Target, a DUF1540 domain-containing protein from Eubacteriales: MTSLQCDVKNCANFRDGCCCRPSIQVEGCTARGCDQTYCSSFQEKDGAFSNSCSCSVPNTALEIRCTAGNCVHQKNNACTASMISVCGSTACRKDETECASFSLN

Starting antibody Fv: VH: EVQLVESGGDLVKPGGSLKLSCAASGFTFSDYNMSWVRQTPDKRLEWVATIKQDESSTYYPDSVKGRFTISRDNAKNTLYLQMSSLKSEDSAMYYCARIDSGDRLYLDYWGQGTLVTVSA VL: DIVMTQSPSSLTVTAGEKVTMSCTSSQSLLSFGKGKSRLTWYQQKPGQPPKVLIYWASTRESGVPDRFTGSGSGTDFTLTISSVQAEDLAVYYCQNYFNQRITFGGGTKLELK

The two are predicted to dock like this:
Amino acid sequence: MTSLQCDVKNCANFRDGCCCRPSIQVEGCTARGCDQTYCSSFQEKDGAFSNSCSCSVPNTALEIRCTAGNCVHQKNNACTASMISVCGSTACRKDETECASFSLN
Amino acid sequence: EVQLVESGGDLVKPGGSLKLSCAASGFTFSDYNMSWVRQTPDKRLEWVATIKQDESSTYYPDSVKGRFTISRDNAKNTLYLQMSSLKSEDSAMYYCARIDSGDRLYLDYWGQGTLVTVSA
Amino acid sequence: DIVMTQSPSSLTVTAGEKVTMSCTSSQSLLSFGKGKSRLTWYQQKPGQPPKVLIYWASTRESGVPDRFTGSGSGTDFTLTISSVQAEDLAVYYCQNYFNQRITFGGGTKLELK
């Protein structure tokens, strides 16, 4: 379990700096920079309707699956960091998000 | 030594099309996100496009979105910019630039540029 | 998109003078999770492409003289040259990289008398 801070306000799973999913997937199998990673669990909010998180309590810690093998925190396709940040405050697409905690080996 | 060499700049008429190329050498091209940045005659710099190392994630400002397409061929170490529906305000020196890795993400190497002139 | 505003647009100074130029963004450039602002200063000498001087608002790039100092955070940033040299004749640009998008300021041209 990893503590998550997320600022991706346009994600349907976003609530108060947290994520309502029990797990997320971070992609970046060839990444050597943080802007080469993204949260593939991103879902854009409906433009006509704001889809808020359906759970009443957002997760402060969750399972982080990660393909960024060049990151010091990644082991066995999972994040081993105690806390990470996911950024993309104006993102409309998943590739506009990033793991800000990516650290190159 | 890192080198970026742009080519394909030309004089074109409004509404025309042009494809720019940037040959990269001296680094592992497929590791880096790449950008095109243009400099207008009044010396303003304007970001034009970015493509991630994955060859598929692309980003544009509204001023060129829908008219310009960035692409790359990692096997040929080459970055491209396809421009269409060209306007006089697209006249500029077009630079190929590399985005630094890690978390600094500034444009650490620039080419010498290729000149595009859009004139009736 | 973020609007970057630089002032003044040009400066004419005597060698050895202290020079200060500003860059203001329409939104905070403070990086989520990093506590630093991703604001880069570039120097462009005549006939050359831009080169990085300062990154993360205040960190000098390798090989940049100590006379160049970046400061500021959030929305207001300053580049200071403590004693201008002849080789500092250039246009200076600020730039951000925010949510996969890049924006430049309009530039400040430095000239010597």

Heavy-chain residues carry the prefix H:, light-chain residues L:, and target residues none. Numbering runs sequentially along each chain.

The site is mostly loop. The heavy chain meets the stretch from T30 to Q36, along with R93 and the helical D95 and E96. The light chain covers Q5 to D7 and S85 to T90, and also reaches D35 and E96.

All structures and binding outcomes here are computed, not measured. Each mutant is built on the baseline, the best design so far, and compared with it.

## Mutant 1: L:Y97W

L:Y97, in CDR-L3, lies against D35 and hydrogen-bonds to it. What is your call on L:Y97W: keep, cut, or indifferent?

Result: Cut; predicted binding worsens sharply. No reliable pose emerges. Tryptophan is aromatic too, but it is bulkier and lacks the hydroxyl that probably suits the aspartate.

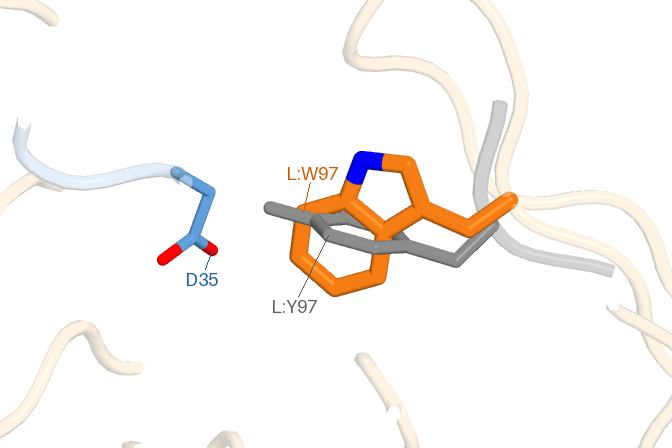
L:Y97W near D35, overlaid on the baseline pose, with the old side chain gray, the new one orange and target residues blue. Only one of the repeated predictions is pictured each time, with dashes for its possible hydrogen bonds; the discussion ignores those that don't recur across predictions.

## Mutant 2: L:Y97V

L:Y97V puts a small, branched side chain in place of the same partner of D35. Is this mutant worse at binding than the baseline?

Result: Yes, it is predicted to be far worse, and its placement is uncertain. Valine is short and offers no side-chain hydrogen bond, so excess bulk is unlikely to be the only hazard here.

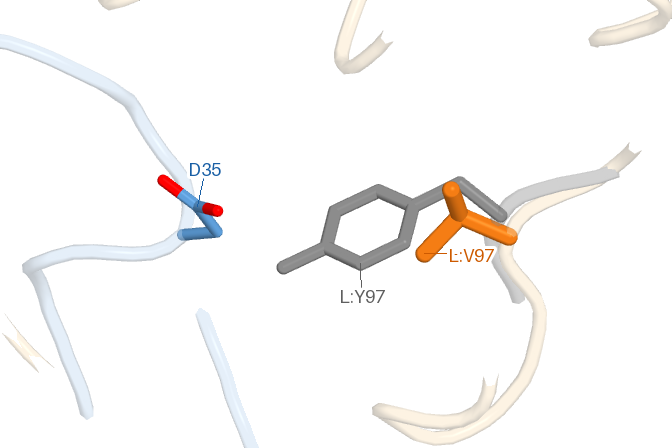
L:Y97V beside D35, overlaid on the baseline pose.

## Mutant 3: H:D31E, H:L105H, L:F98Y

H:D31 in CDR-H1 forms a salt bridge with R32 and a backbone hydrogen bond to Q36. H:L105 in CDR-H3 rests on C34 and D35, while L:F98 grazes S89. Claim: with H:D31E, H:L105H and L:F98Y, binding stays about equal. True or false?

Result: False; the mutant is predicted to bind far worse, with no dependable pose. A longer acid might misalign the salt bridge, but the blame cannot be assigned to any one substitution.

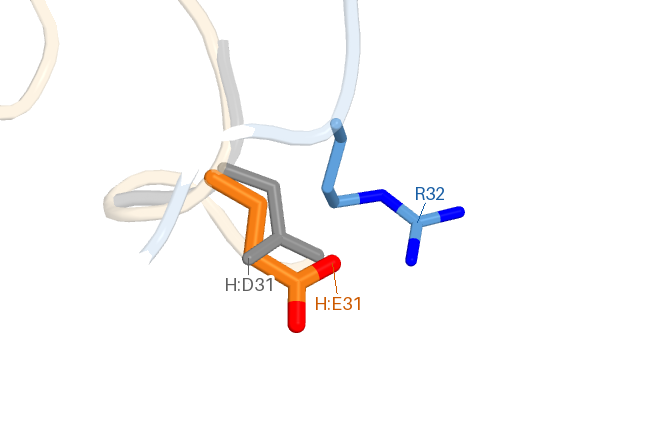
H:D31E shown with R32.

## Mutant 4: H:Y59L

H:Y59, in CDR-H2, covers D95 and E96 and hydrogen-bonds to the D95 backbone. Keep H:Y59L, cut it, or stay indifferent?

Result: Cut; computed binding falls steeply and the complex cannot be placed with confidence. Leucine keeps some hydrophobic bulk, but this helical patch probably needs tyrosine's flat ring, its hydroxyl, or both.

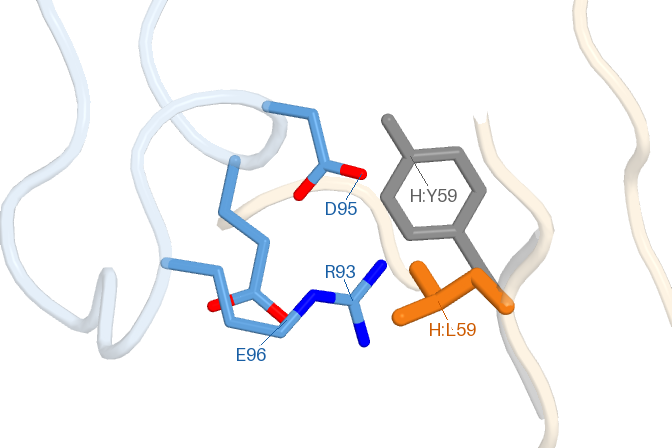
H:Y59L overlaid on the baseline pose, with R93, D95 and E96.

## Mutant 5: H:N33L

H:N33, in CDR-H1, hydrogen-bonds to D35 and Q36 and sits against the latter. Does H:N33L bind worse than the baseline?

Result: Yes, far worse in the prediction, which yields no trustworthy pose. Leucine is roughly asparagine's shape without the amide, so it likely leaves polar target groups unpartnered.

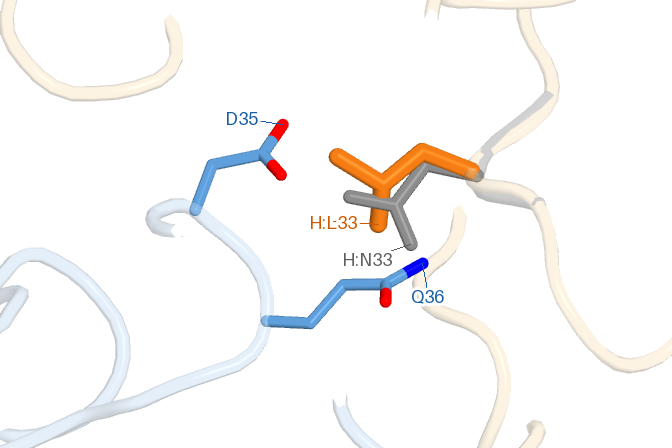
H:N33L overlaid on the baseline pose, next to D35 and Q36.

## Mutant 6: H:G102L, L:F98M, L:Q100K

H:G102 in CDR-H3 makes backbone-to-backbone hydrogen bonds with R32 and C34. In CDR-L3, L:F98 skims S89 and L:Q100 leans on E96. Claim: H:G102L, L:F98M and L:Q100K together leave binding about equal. True or false?

Result: False; the mutant is predicted to bind better and becomes the baseline. L:K100 lies along D35, E96 and E98 and hydrogen-bonds to the backbone of T37, D95 and T97. H:L102 only brushes the target, and L:M98 has no consistent contact. H:D103 takes over bonding to the R32 and C34 backbone, while H:D31 loses some contacts and H:N33 loses its bond to D35. Lysine plausibly suits this acidic patch, but no substitution can be credited alone.

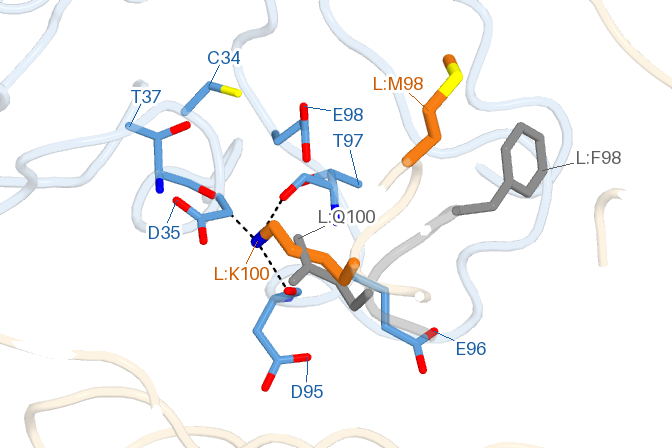
L:Q100K and L:F98M, with C34, D35, T37 and D95 to E98.

## Mutant 7: H:Q53N

H:Q53, in CDR-H2, hydrogen-bonds to T30 and rests against Q36. Your call on H:Q53N: keep, cut, or indifferent?

Result: Keep; predicted binding improves, and this is the new baseline. The shorter amide holds no persistent target contact in this model, so the contacts do not explain the gain.

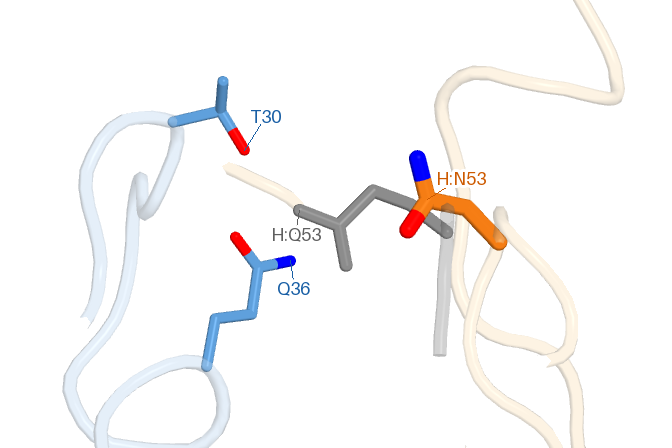
H:Q53N with T30 and Q36.

## Mutant 8: H:Y59A, H:L102F, L:F32M

H:Y59 still binds the D95–E96 patch, and H:L102 brushes R32 and L104. L:F32, in CDR-L1, touches Q5 and makes a backbone hydrogen bond to S101. Is the mutant with H:Y59A, H:L102F and L:F32M worse than the baseline?

Result: Yes, it is predicted to be much worse. H:A59 loses touch with the target, H:F102 meets L104, and L:M32 lies against D7 and S85. Given mutant 4, the missing tyrosine is the leading suspect, though the others may contribute.

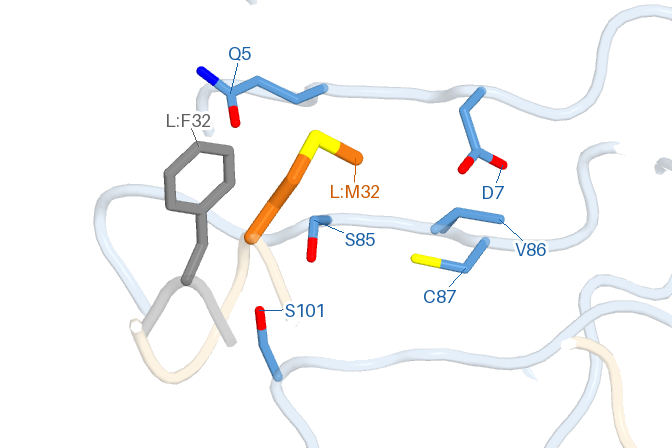
L:F32M among Q5, D7, S85 to C87 and S101.

## Mutant 9: L:Y97A

L:Y97A trims the tyrosine that contacts and hydrogen-bonds to D35 down to a methyl group. Claim: mutant and baseline bind about equally. True or false?

Result: False; modelled binding is far worse, with no convincing pose. Tryptophan, valine and alanine all fare badly, suggesting that D35 needs tyrosine's particular combination of shape and hydroxyl.

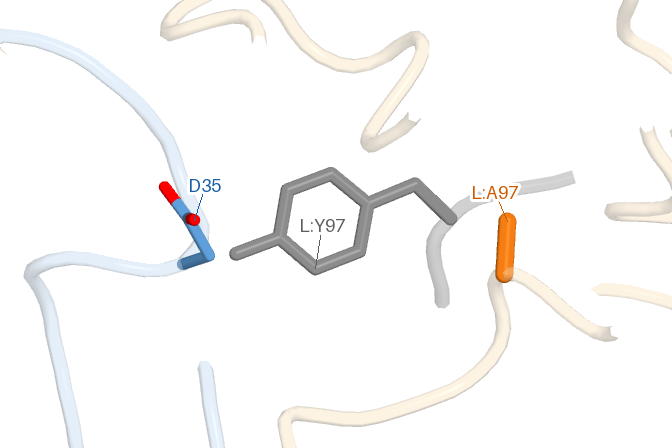
L:Y97A beside D35.

## Mutant 10: H:L105I, L:G33N, L:K100P

H:L105 rests on C34 and D35, and L:G33 in CDR-L1 lightly touches H73, M83 and S101. L:K100 contacts D35 and E96 and bonds to nearby target backbone. Keep, cut, or indifferent on H:L105I, L:G33N and L:K100P together?

Result: Cut; predicted binding worsens. The pose moves, H:I105 has no stable contact, and L:P100 retains only E96. New hydrogen bonds from L:N33 to the A100 backbone and S101 evidently do not compensate. Proline's rigidity or isoleucine's branching could disturb the loops, but their effects are not separated.

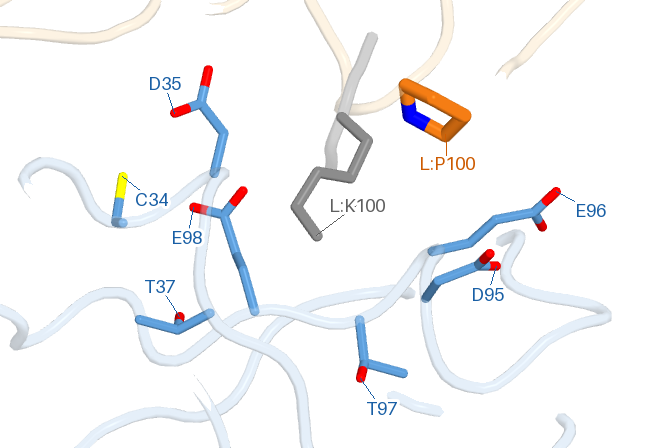
L:K100P with C34, D35, T37 and D95 to E98.

## Mutant 11: L:S31I

L:S31, in CDR-L1, makes only glancing contact with A100. Is L:S31I worse at binding than the baseline?

Result: No, it is predicted to be equivalent, so the baseline stays. Isoleucine also just grazes A100, although neighbouring L:F32 gains a backbone hydrogen bond to S85. The position seems too peripheral for added hydrophobic surface to help.

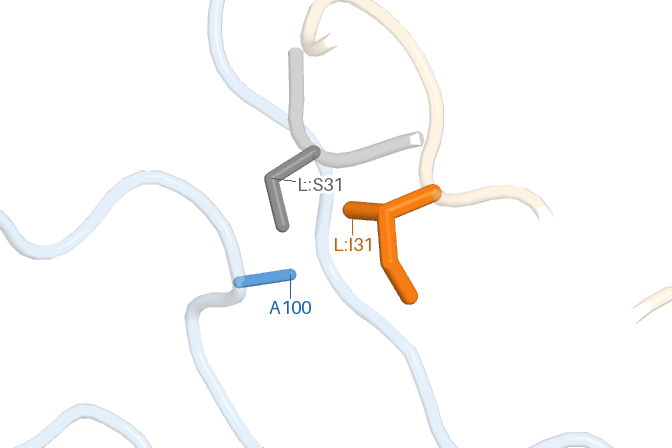
L:S31I near A100.

## Mutant 12: H:L105Y

H:L105Y replaces the CDR-H3 leucine lying against C34 and D35. Claim: mutant and baseline bind about equally. True or false?

Result: False; the mutant is predicted to bind better and becomes the baseline. The pose shifts, and H:Y105 lies against E98 and hydrogen-bonds to it. H:D31 regains its salt bridge with R32 and its bond to Q36, while H:S101 and H:D103 lose backbone bonds to R32. Tyrosine's reach and hydroxyl probably suit this acidic surface better than leucine does. Histidine and isoleucine appeared here only alongside other substitutions, so they offer no clean comparison.

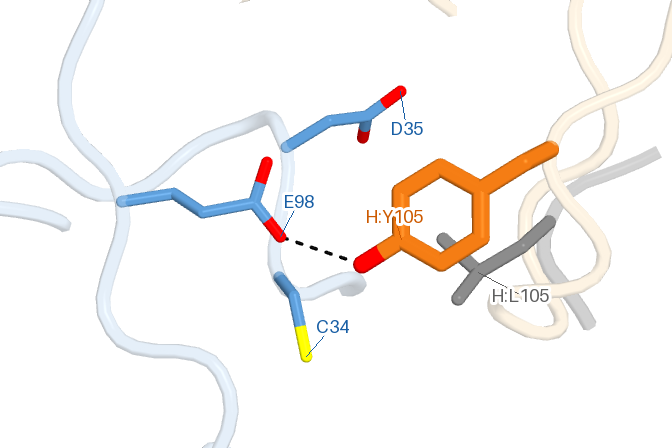
H:L105Y with C34, D35 and E98.

## Mutant 13: L:F32I

L:F32 now lies across Q5, C6, D7 and C87. What is your call on L:F32I: keep, cut, or indifferent?

Result: Indifferent; predicted binding is flat and the baseline stands. Isoleucine covers the same residues plus S85, while L:K34 loses its hydrogen bond to the A100 backbone. An aromatic ring appears unnecessary here.

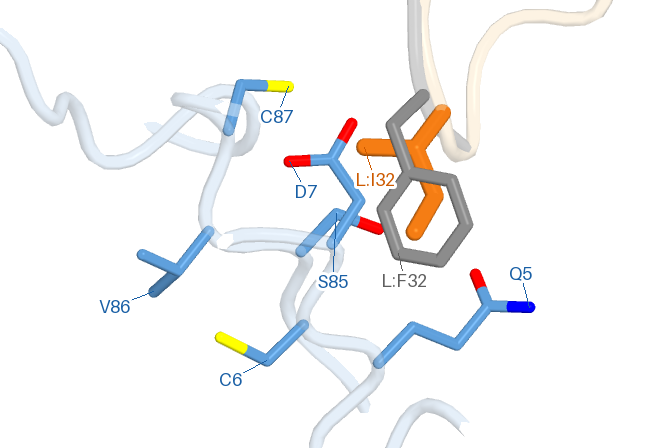
L:F32I against Q5 to D7 and S85 to C87.

## Mutant 14: H:Y32R

H:Y32, in CDR-H1, only skims Q36. Does H:Y32R bind worse than the baseline?

Result: No, it is computed to be equivalent and is not carried forward. Arginine likewise just brushes Q36, and its charge apparently finds no partner.

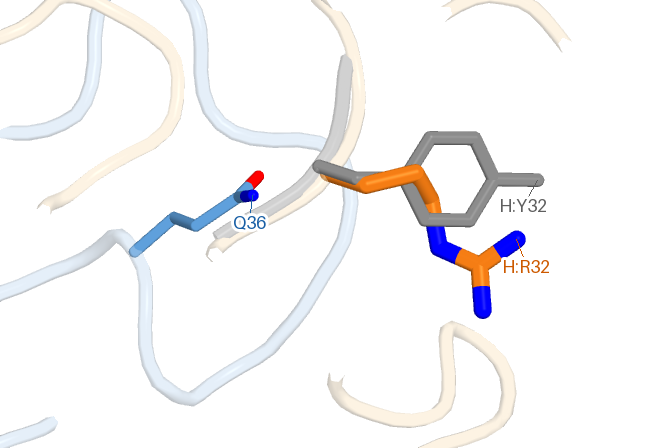
H:Y32R near Q36.

## Mutant 15: L:F32Y

L:F32Y adds a hydroxyl to the ring that covers Q5, C6, D7 and C87. Claim: mutant and baseline bind about equally. True or false?

Result: True, about equally in the prediction, so the baseline is unchanged. Tyrosine keeps Q5 to D7, loses C87 and makes no hydrogen bond to the target. As with isoleucine, general surface coverage seems sufficient.

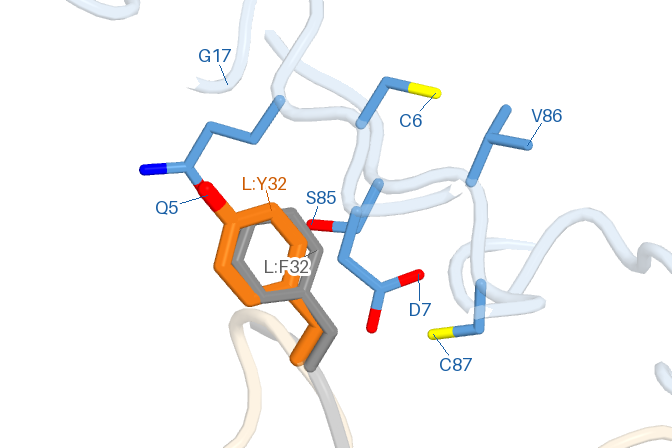
L:F32Y with Q5 to D7, G17 and S85 to C87.

## Mutant 16: H:S57R, H:Y59S, H:D103Y

In CDR-H2, H:S57 hydrogen-bonds to D95 and H:Y59 binds D95 and E96. H:D103 lies on G33 and C34 and bonds to the C34 backbone, close to the like-charged D35. Keep, cut, or indifferent on H:S57R, H:Y59S and H:D103Y together?

Result: Cut; predicted binding drops sharply and no reliable pose is found. The charge changes look sensible near acidic residues, but both add bulk, and serine cannot match tyrosine's reach. Losing H:Y59 may be enough to explain the result, so the other two cannot be judged separately.

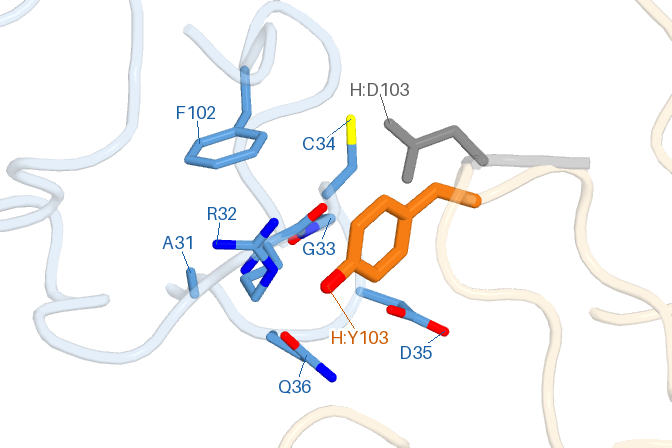
H:D103Y overlaid on the baseline pose, with A31 to Q36 and F102.

## Mutant 17: L:N99D

L:N99, in CDR-L3, touches G88 and T90 and hydrogen-bonds to T90 and the backbone of S89 and T90. Is L:N99D worse than the baseline?

Result: No, predicted binding is equivalent, and the baseline stays. The similarly sized aspartate preserves those hydrogen bonds, which probably matter more than charge here. Nearby, L:K100 gains a salt bridge with D35 but loses its bond to T37.

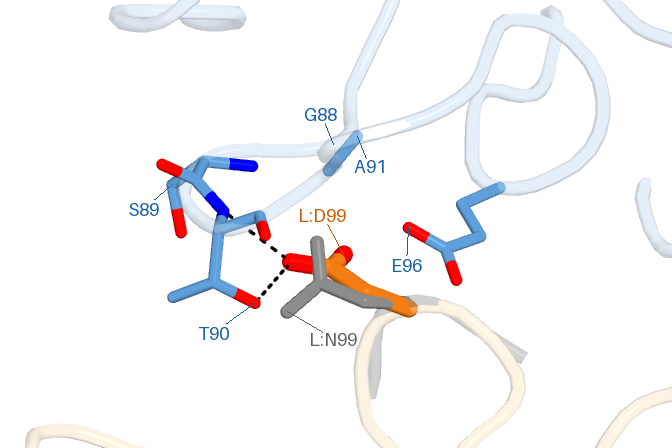
L:N99D with G88 to A91 and E96.

## Mutant 18: L:K100G

L:K100 lies against D35 and E96 and hydrogen-bonds to the backbone of T37, D95 and T97. Claim: L:K100G and the baseline bind about equally. True or false?

Result: True, they are predicted to bind about equally, and lysine stays. Glycine merely grazes E96, while H:N33 gains a bond to the D35 backbone. The contacts do not explain why so much can be lost at so little cost. Lysine looks dispensable in this baseline, which cautions against crediting it for mutant 6 or blaming its absence for mutant 10.

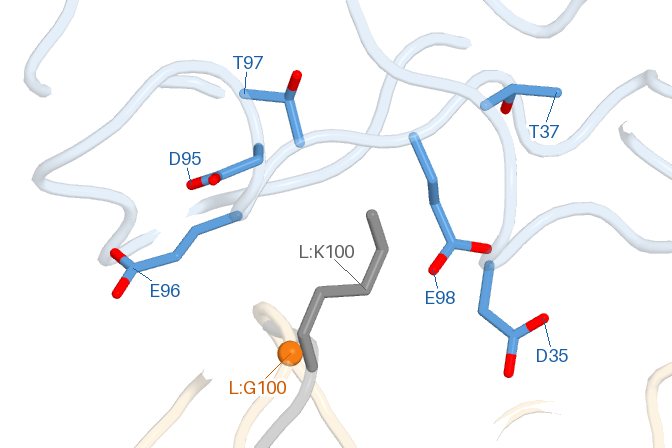
L:K100G with D35, T37 and D95 to E98.

## The final design

The best design overall is mutant 12, which carries H:Q53N, H:G102L, H:L105Y, L:F98M and L:Q100K. It is predicted to bind far better than the start, with a confidently modelled interface.

Final sequence: VH: EVQLVESGGDLVKPGGSLKLSCAASGFTFSDYNMSWVRQTPDKRLEWVATIKNDESSTYYPDSVKGRFTISRDNAKNTLYLQMSSLKSEDSAMYYCARIDSLDRYYLDYWGQGTLVTVSA VL: DIVMTQSPSSLTVTAGEKVTMSCTSSQSLLSFGKGKSRLTWYQQKPGQPPKVLIYWASTRESGVPDRFTGSGSGTDFTLTISSVQAEDLAVYYCQNYMNKRITFGGGTKLELK

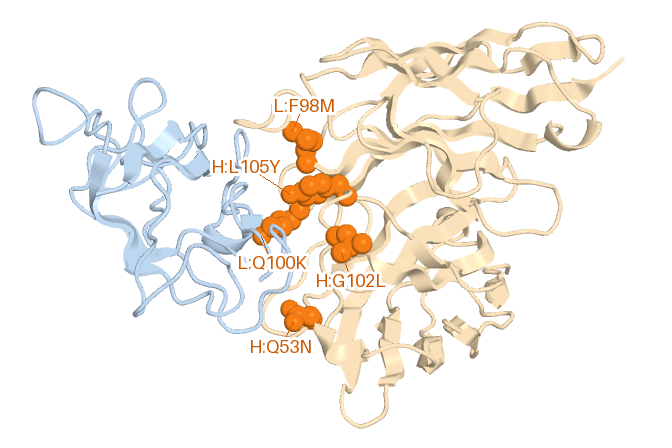
The whole final complex, with the target pale blue, the binder pale orange and side chains that differ from the start as orange spheres.

## What this target wants

The predictions favor tyrosines that both cover and hydrogen-bond to the target's acidic residues: L:Y97 at D35, H:Y59 at the D95 backbone and E96, and H:Y105 at E98. They also favor small amides near Q36. H:N33 hydrogen-bonds to it, and H:N53, which in the final model touches Q36 and bonds to T30, does better than glutamine.

Salt bridges from H:D31 to R32 and from L:R38 to E98 support the modelled interface, as do bonds from H:S57 to D95 and H:D103 to the C34 backbone. None of these residues is tested alone. H:L102, L:M98 and L:K100 help as a set, with individual contributions unresolved.

Other positions offer latitude but no predicted gain. L:F32 accepts isoleucine or tyrosine, L:N99 aspartate, L:K100 glycine, L:S31 isoleucine and H:Y32 arginine. The changes to avoid, by these predictions, are replacing L:Y97 or H:Y59 and putting a hydrophobic side chain such as leucine in place of H:N33.